The site on this target, an Arc family DNA-binding protein from Acinetobacter, posed a problem of mixed chemistry. Hydrophobic side chains lay among acids and amides, so a partner had to cover greasy surface without stranding polar groups away from water.

Target sequence: MSNSSDNPITQYNLRWSEELKEKVVEASKNSSRSINQEIVARLEQSFEGKAKPPVALLLDVELLFFGPLPFDVHEQDFQNLIVQFPVGQIPNKGDLINVEALRALGGSFRVKEKIYDISLENIVQYTLVIESPEDL

Starting 67-residue minibinder: DSYERTINFEDKNGNKVIIITKQLKTFFDKDGKKMVRLKRTITIYDKDDDDGKIISKRVFQFNRLIQ

Predicted complex (target, then binder):
Amino acid sequence: MSNSSDNPITQYNLRWSEELKEKVVEASKNSSRSINQEIVARLEQSFEGKAKPPVALLLDVELLFFGPLPFDVHEQDFQNLIVQFPVGQIPNKGDLINVEALRALGGSFRVKEKIYDISLENIVQYTLVIESPEDL
Amino acid sequence: DSYERTINFEDKNGNKVIIITKQLKTFFDKDGKKMVRLKRTITIYDKDDDDGKIISKRVFQFNRLIQ
């Protein structure tokens, strides 16, 4: 017999905002289960990759390609590319992303820099400088 | 409102890249949507030149919807 997860209640003192608590309480009532069961269910779903935020939580993010261009591609055409990412899921420096709007430049791109610009009024607050992951 | 944003990083050869994006004006298009005209300058400086020789400088202008 191993000390498996079939056993005991593991207890951890969770610190959370009052706002988050209220959301979880309301959700648990709608699901007819305890607050603990609601939290566990949502954590399990998050590891399955099926939890998804509502569309209203998407942020506009500028993509700025920096790198060599194919013969028949004009750099001007890629200077104003805006895509949407869910809040909290904006790629970080070093991540690989696939961008349909940039298929003419290749299929995958590496985030070279992630810039948050708090002074950029009413347009976008994030810019990702992206590049080809290889010399190809 | 007027703004200017500067981004800097190194390219694969270690050259310094500076990208400046500046708001030129705001206006409304024919459909009444609020737009901004932006100017972007991308400058690459030679890492091997103590005086900061410019290898490349490219300038773009484009419009962006801001509602």
């Amino acid at each position: 017999m191993s000390n498996s997860s079939d056993n005991p209640i593991t207890q951890y003192n969770l610190r959370w905002s009052e706002e988050l608590k209220e959301k979880v309480v309301e959700a648990s009532k709608n699901s007819s289960r305890s607050i603990n069961q609601e939290i566990v269910a949502r954590l399990e779903q998050s590891f399955e990759g099926k939890a998804k935020p509502p569309v209203a939580l998407l942020l506009d993010v500028e993509l700025l390609f920096f790198g060599p261009l194919p013969f028949d591609v004009h750099e001007q055409d890629f200077q104003n590319l805006i895509v949407q990412f869910p809040v909290g899921q904006i790629p970080n420096k070093g991540d690989l992303i696939n961008v349909e709007a940039l298929r003419a430049l290749g299929g995958s791109f590496r985030v070279k820099e992630k810039i948050y610009d708090i002074s950029l009024e009413n347009i976008v607050q994030y810019t990702l400088v992206i590049e080809s992951p290889e010399d190809l | 409102d007027s703004y200017e944003r500067t981004i800097n990083f190194e390219d694969k050869n270690g050259n310094k890249v500076i990208i400046i994006t500046k708001q030129l004006k705001t206006f409304f298009d024919k459909d009444g949507k609020k737009m901004v005209r932006l100017k972007r300058t991308i400058t690459i400086y030679d890492k091997d030149d103590d005086d900061g020789k410019i290898i490349s400088k490219r300038v773009f202008q484009f419009n962006r919807l801001i509602q």

All structures and binding effects here came from computation, not measurement. Each mutant carried one swap in the binder and was compared with the incumbent, the best design up to that point.

## Mutant 1: position 1

The swap p.Asp1Tyr replaced the binder's first residue, which had no steady target contact. With it in place, predicted binding stayed about level, and the starting design remained. Tyrosine found no partner either, and binder Ile66 lost its packing on target Asn122 at no evident cost.

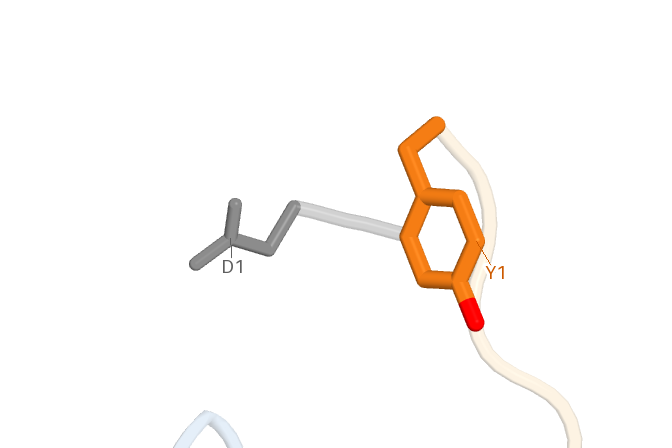
The p.Asp1Tyr site, old binder overlaid on the new pose, with the old side chain gray and the new orange; target residues, blue in close-ups, are too distant to appear. In every panel, a dashed line is a polar contact in that particular model; the text follows the consensus of the predictions, so the two can differ.

## Mutant 2: position 64

In the binder's fourth strand, p.Arg64Leu replaced an arginine that salt-bridged target Glu62, hydrogen-bonded to Asn80 and packed on Asn80 and Ile123. The mutant performed worse than the incumbent in the prediction and was discarded. Leucine packed on target Asn80, Ile82 and Ile123, but hydrophobic contact apparently could not repay the lost polar bonds.

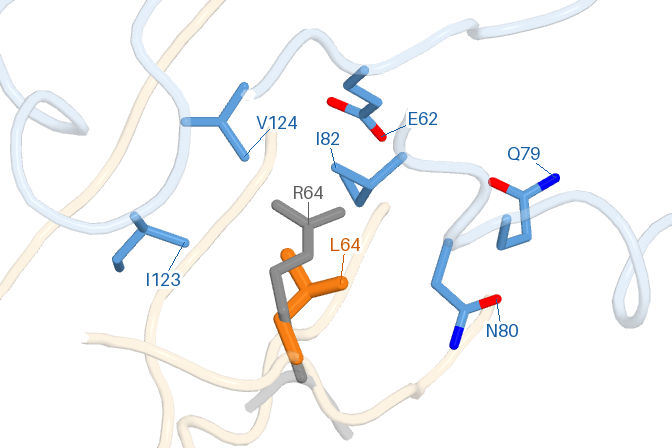
The p.Arg64Leu site with target Glu62, Asn80, Ile82 and Ile123.

## Mutant 3: position 60

In the same strand, p.Phe60Asn removed a ring lying against target Glu75, Gln76 and Gln79. Per the model, binding moved sharply downward, and phenylalanine stayed. No reliable pose emerged. Polar side chains have carbon stems, which a broad ring probably covered better than a small amide could.

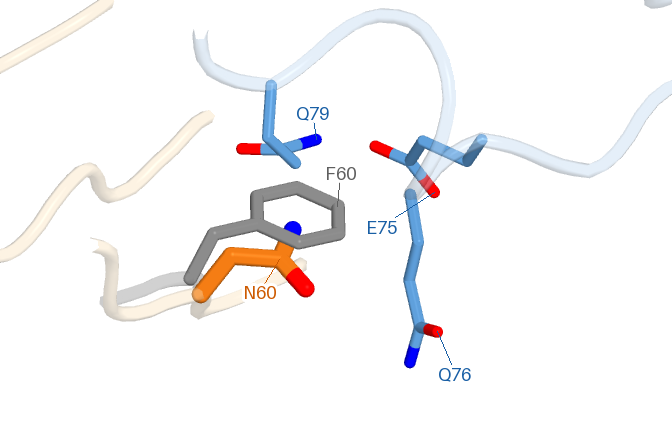
The p.Phe60Asn site with target Glu75, Gln76 and Gln79.

## Mutant 4: position 2

The swap p.Ser2Asn altered a binder loop residue with no lasting hold on the target. The mutant looked like a better binder in the model and became the incumbent. Asparagine made no steady contact either, so the contacts left the gain unexplained.

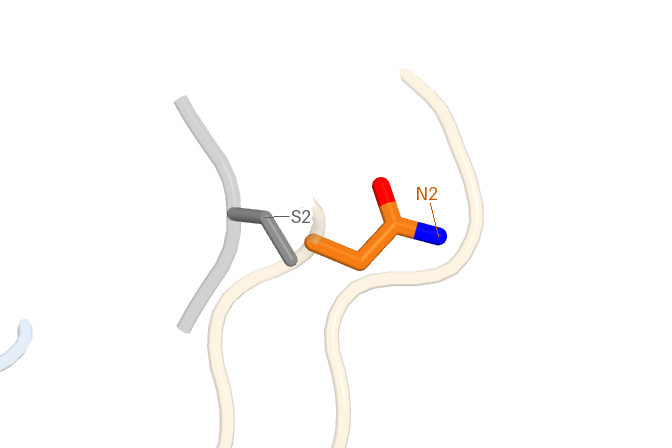
The p.Ser2Asn site, with no target residue near enough to draw.

## Mutant 5: position 12

In a binder loop, p.Lys12Ile replaced a lysine hydrogen-bonded to the backbone of target Ser132. This was one to drop, with weaker predicted binding. Isoleucine made no steady contact, binder Asp11 left target Phe66, and binder Asp1 approached the like-charged target Glu121. Losing the hydrogen bond may have loosened the loop.

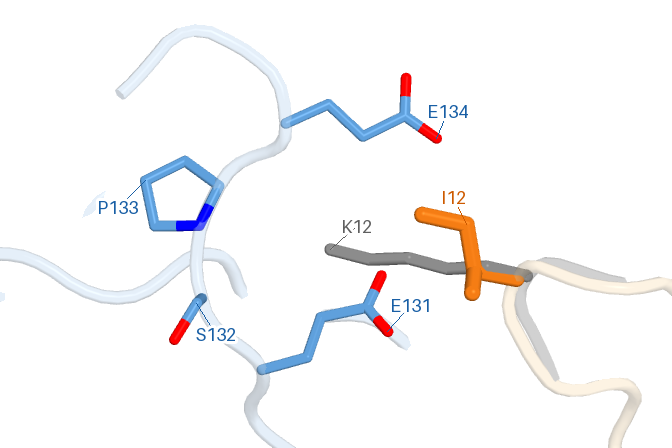
The p.Lys12Ile site with target Glu131, Ser132, Pro133 and Glu134.

## Mutant 6: position 5

In the binder's first strand, p.Arg5Leu removed salt bridges to target Glu62 and Asp117 and a hydrogen bond to Thr127. The mutant was predicted to associate more readily and became the incumbent. Leucine packed on target Ile115 and Asp117, while binder Ile7, Ile42 and Arg64 gained packing on target Val129, Phe66 and Ile82, respectively. A snugger hydrophobic fit probably outweighed salt bridges whose charges were costly to strip of water.

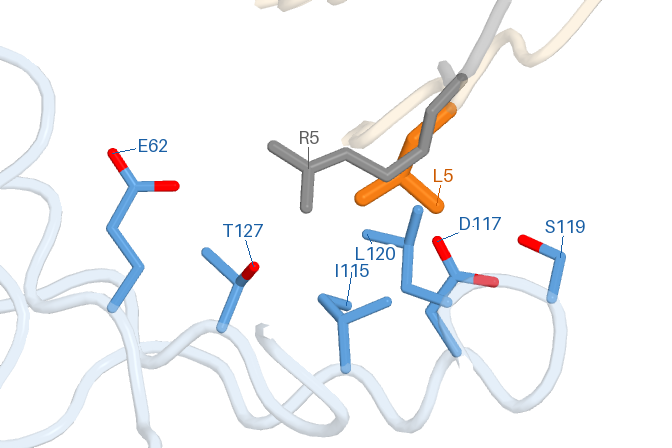
The p.Arg5Leu site with target Glu62, Ile115, Asp117 and Thr127.

## Mutant 7: position 7

Further along that strand, p.Ile7Gln replaced a side chain resting on target Ile115, Thr127 and Val129. With it in place, predicted binding fell steeply, so isoleucine stayed. Glutamine retained only Ile115, and binder Tyr3 and Ile42 lost hold of target Asp117 and Phe66, respectively. An amide likely suited this largely nonpolar patch poorly.

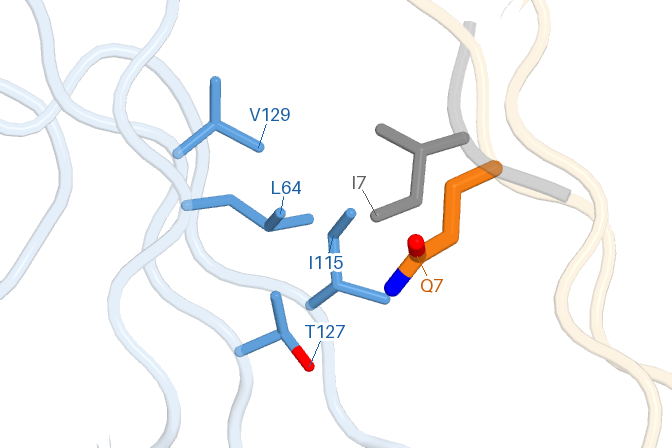
The p.Ile7Gln site with target Leu64, Ile115, Thr127 and Val129.

## Mutant 8: position 66

In the binder's tail, p.Ile66Gly removed a side chain that only grazed target Asn122 and Ile123. The mutant outperformed the incumbent in the prediction and replaced it. Glycine itself made little contact, but binder Leu65 gained a backbone-to-backbone hydrogen bond with target Ile123, and binder Tyr3 and Arg64 packed on target Glu121 and Asn122, respectively. Less bulk and more flexibility perhaps let the tail settle against this target loop.

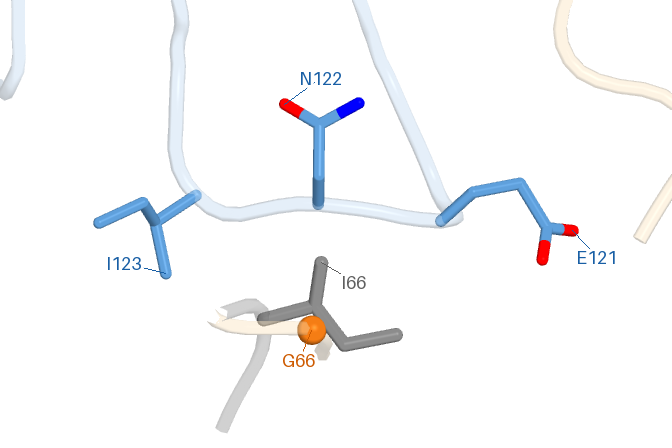
The p.Ile66Gly site with target Glu121, Asn122 and Ile123.

## Mutant 9: position 61

The swap p.Gln61His changed a fourth-strand residue whose backbone hydrogen-bonded to target Gln76. Modelled binding moved neither up nor down appreciably, and the incumbent stood. Histidine kept the bond, as expected of a main-chain contact.

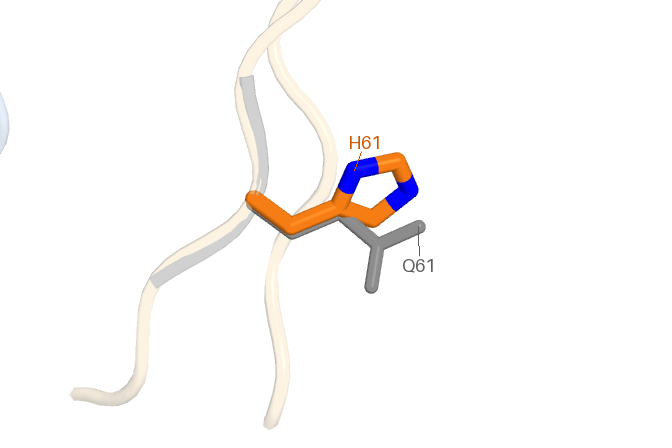
The p.Gln61His site, with no target residue near enough to draw.

## Mutant 10: position 9

In the first strand, p.Phe9Met replaced a ring touching target Phe66, Lys112, Glu113 and Val129. In the model, the mutant looked like neither a better nor a worse binder, and it was not adopted. Methionine reached the same partners, although binder Ile7 left target Thr127. Hydrophobic bulk seemed to matter more here than aromaticity.

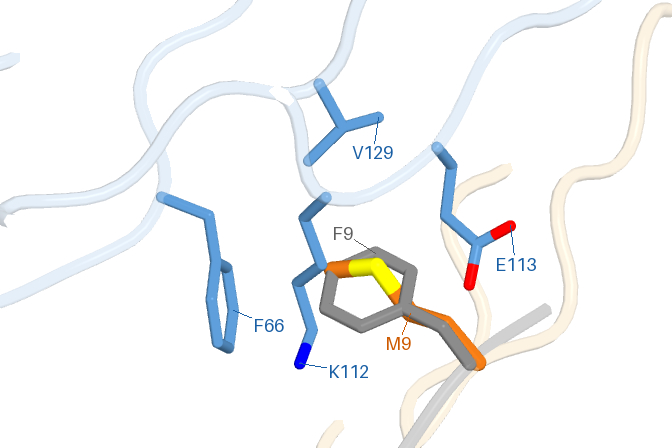
The p.Phe9Met site with target Phe66, Lys112, Glu113 and Val129.

## Mutant 11: position 67

The swap p.Gln67Asn shortened the binder's last residue, which hydrogen-bonded to the backbone of target Ser119, Glu121 and Asn122. The prediction showed no real gain or loss, so glutamine stayed. Asparagine bonded to target Leu120 in place of Ser119 and kept the others, suggesting that either amide could serve.

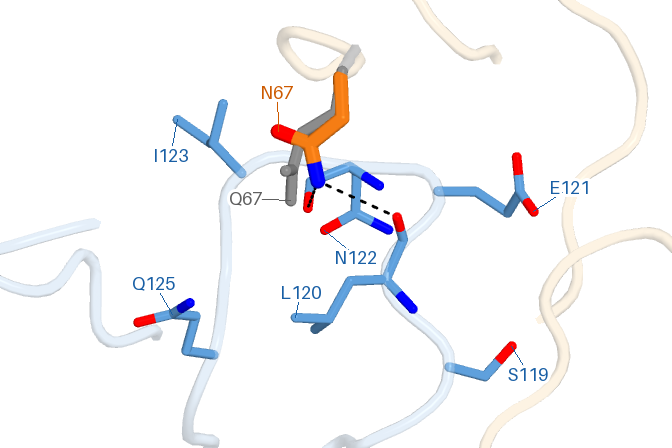
The p.Gln67Asn site with target Ser119, Leu120, Glu121 and Asn122.

## Mutant 12: position 64

The swap p.Arg64Lys replaced the arginine that now salt-bridged target Glu62, hydrogen-bonded to Asn80 and Asn122, and also packed on Ile82 and Val124. The mutant was predicted to associate far less readily and was discarded. Lysine packed on target Asn80 and hydrogen-bonded to Gln125, but the salt bridge vanished and binder Leu65 lost target Ile123. Charge alone seemed insufficient without arginine's reach and flat guanidinium group, which can bond in several directions.

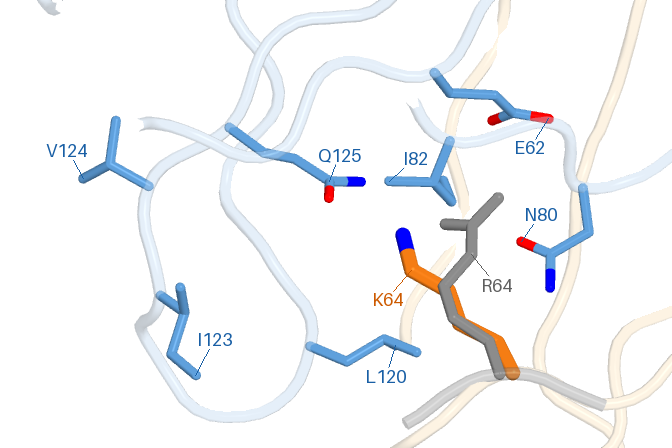
The p.Arg64Lys site with target Glu62, Asn80, Ile82, Val124 and Gln125.

## Mutant 13: position 44

In the third strand, p.Ile44Met changed a residue packed on target Phe66. With it in place, predicted binding fell, and isoleucine was retained. Methionine still met Phe66, while binder Ile7 left target Thr127 and binder Lys12 gained target Glu131. These shifts explained little; perhaps branched isoleucine braced the strand better.

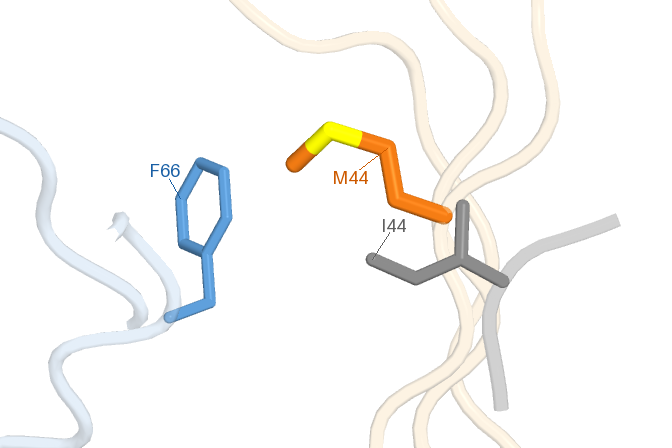
The p.Ile44Met site with target Phe66.

## Mutant 14: position 23

In the second strand, p.Gln23Met replaced a residue just brushing target Glu121. The mutant performed on par with the incumbent in the model and was set aside. Methionine packed on Glu121, but nonpolar contact with a loop acid apparently added little.

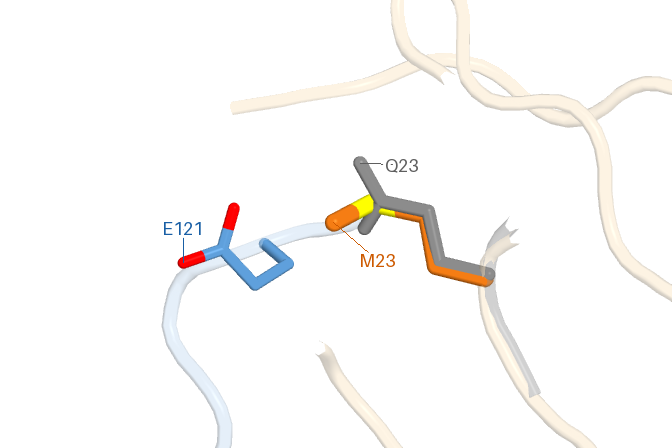
The p.Gln23Met site with target Glu121.

## Mutant 15: position 5

The swap p.Leu5Arg restored arginine where leucine was packing on target Asp117. Per the model, binding moved far downward, so leucine stayed. Arginine salt-bridged Asp117 and hydrogen-bonded to target Thr127, but binder Tyr3, Ile7 and Arg64 lost contacts with target Glu121, Val129 and Asn122, respectively. As the forward swap had suggested, arginine here seemed to disturb its neighbors' fit.

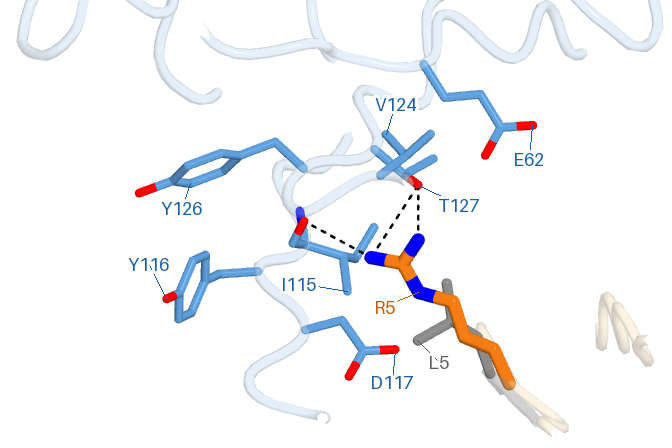
The p.Leu5Arg site with target Glu62, Ile115, Asp117 and Thr127.

## Mutant 16: position 1

The swap p.Asp1Ser removed a terminal acid that scarcely reached target Glu121. The mutant looked about as good a binder in the prediction, and the incumbent held. Serine, like tyrosine earlier, made no steady contact, so this position appeared to contribute little.

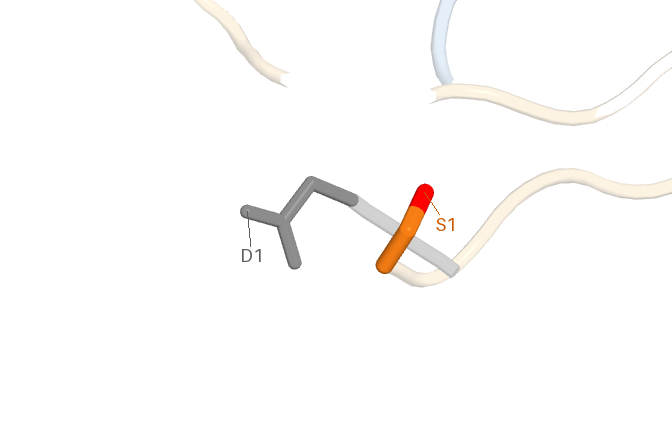
The p.Asp1Ser site, old binder overlaid on the new pose, with no target residue near enough to draw.

## Mutant 17: position 64

The swap p.Arg64Met put an uncharged chain in place of the arginine bonded to target Glu62, Asn80 and Asn122. It was dropped, with much weaker predicted binding. The model found no dependable pose. Like leucine and lysine, methionine presumably could not reproduce arginine's polar network.

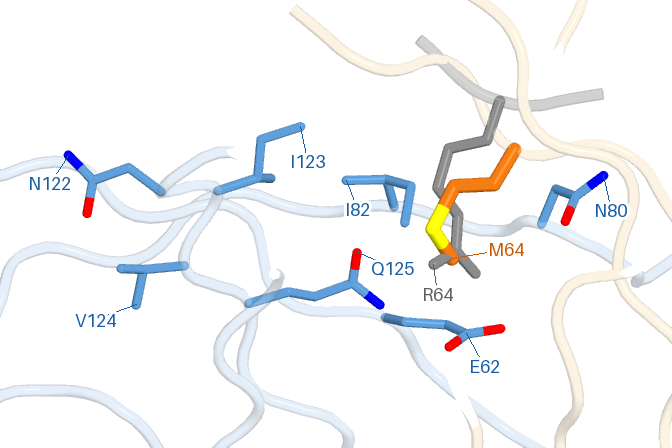
The p.Arg64Met site with target Glu62, Asn80, Ile82 and Asn122.

## What the target favored

The best design was p.Ser2Asn + p.Arg5Leu + p.Ile66Gly, predicted to bind far better than the start, with a confidently modelled interface.

Final sequence: DNYELTINFEDKNGNKVIIITKQLKTFFDKDGKKMVRLKRTITIYDKDDDDGKIISKRVFQFNRLGQ

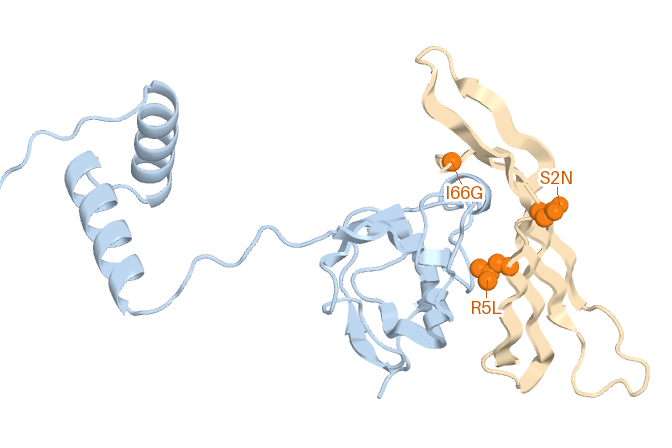
The whole final complex, target pale blue and binder pale orange, with side chains that differ from the start as orange spheres.

The predictions favored nonpolar binder side chains over the target's hydrophobic strand surface: Ile7 on Ile115 and Val129, phenylalanine or methionine at position 9, and Ile44 on Phe66, with leucine alongside at position 5. They also favored the binder's Phe60 ring against target Glu75, Gln76 and Gln79.

Among polar binder residues, the model preferred Arg64, linking target Glu62, Asn80 and Asn122, and Lys12, reaching the backbone of target Ser132. Glycine at position 66 suited the tail, and Asn2 helped for unclear reasons. Binder Arg40 and Arg58 salt-bridged target Glu62 and Glu75, respectively, but went untested, while positions 1, 23, 61 and 67 tolerated the swaps tried.

The predictions argued against amides at binder positions 7 and 60, isoleucine at 12, methionine at 44, any tested substitute for Arg64, and arginine at 5, even with an acid there to meet it.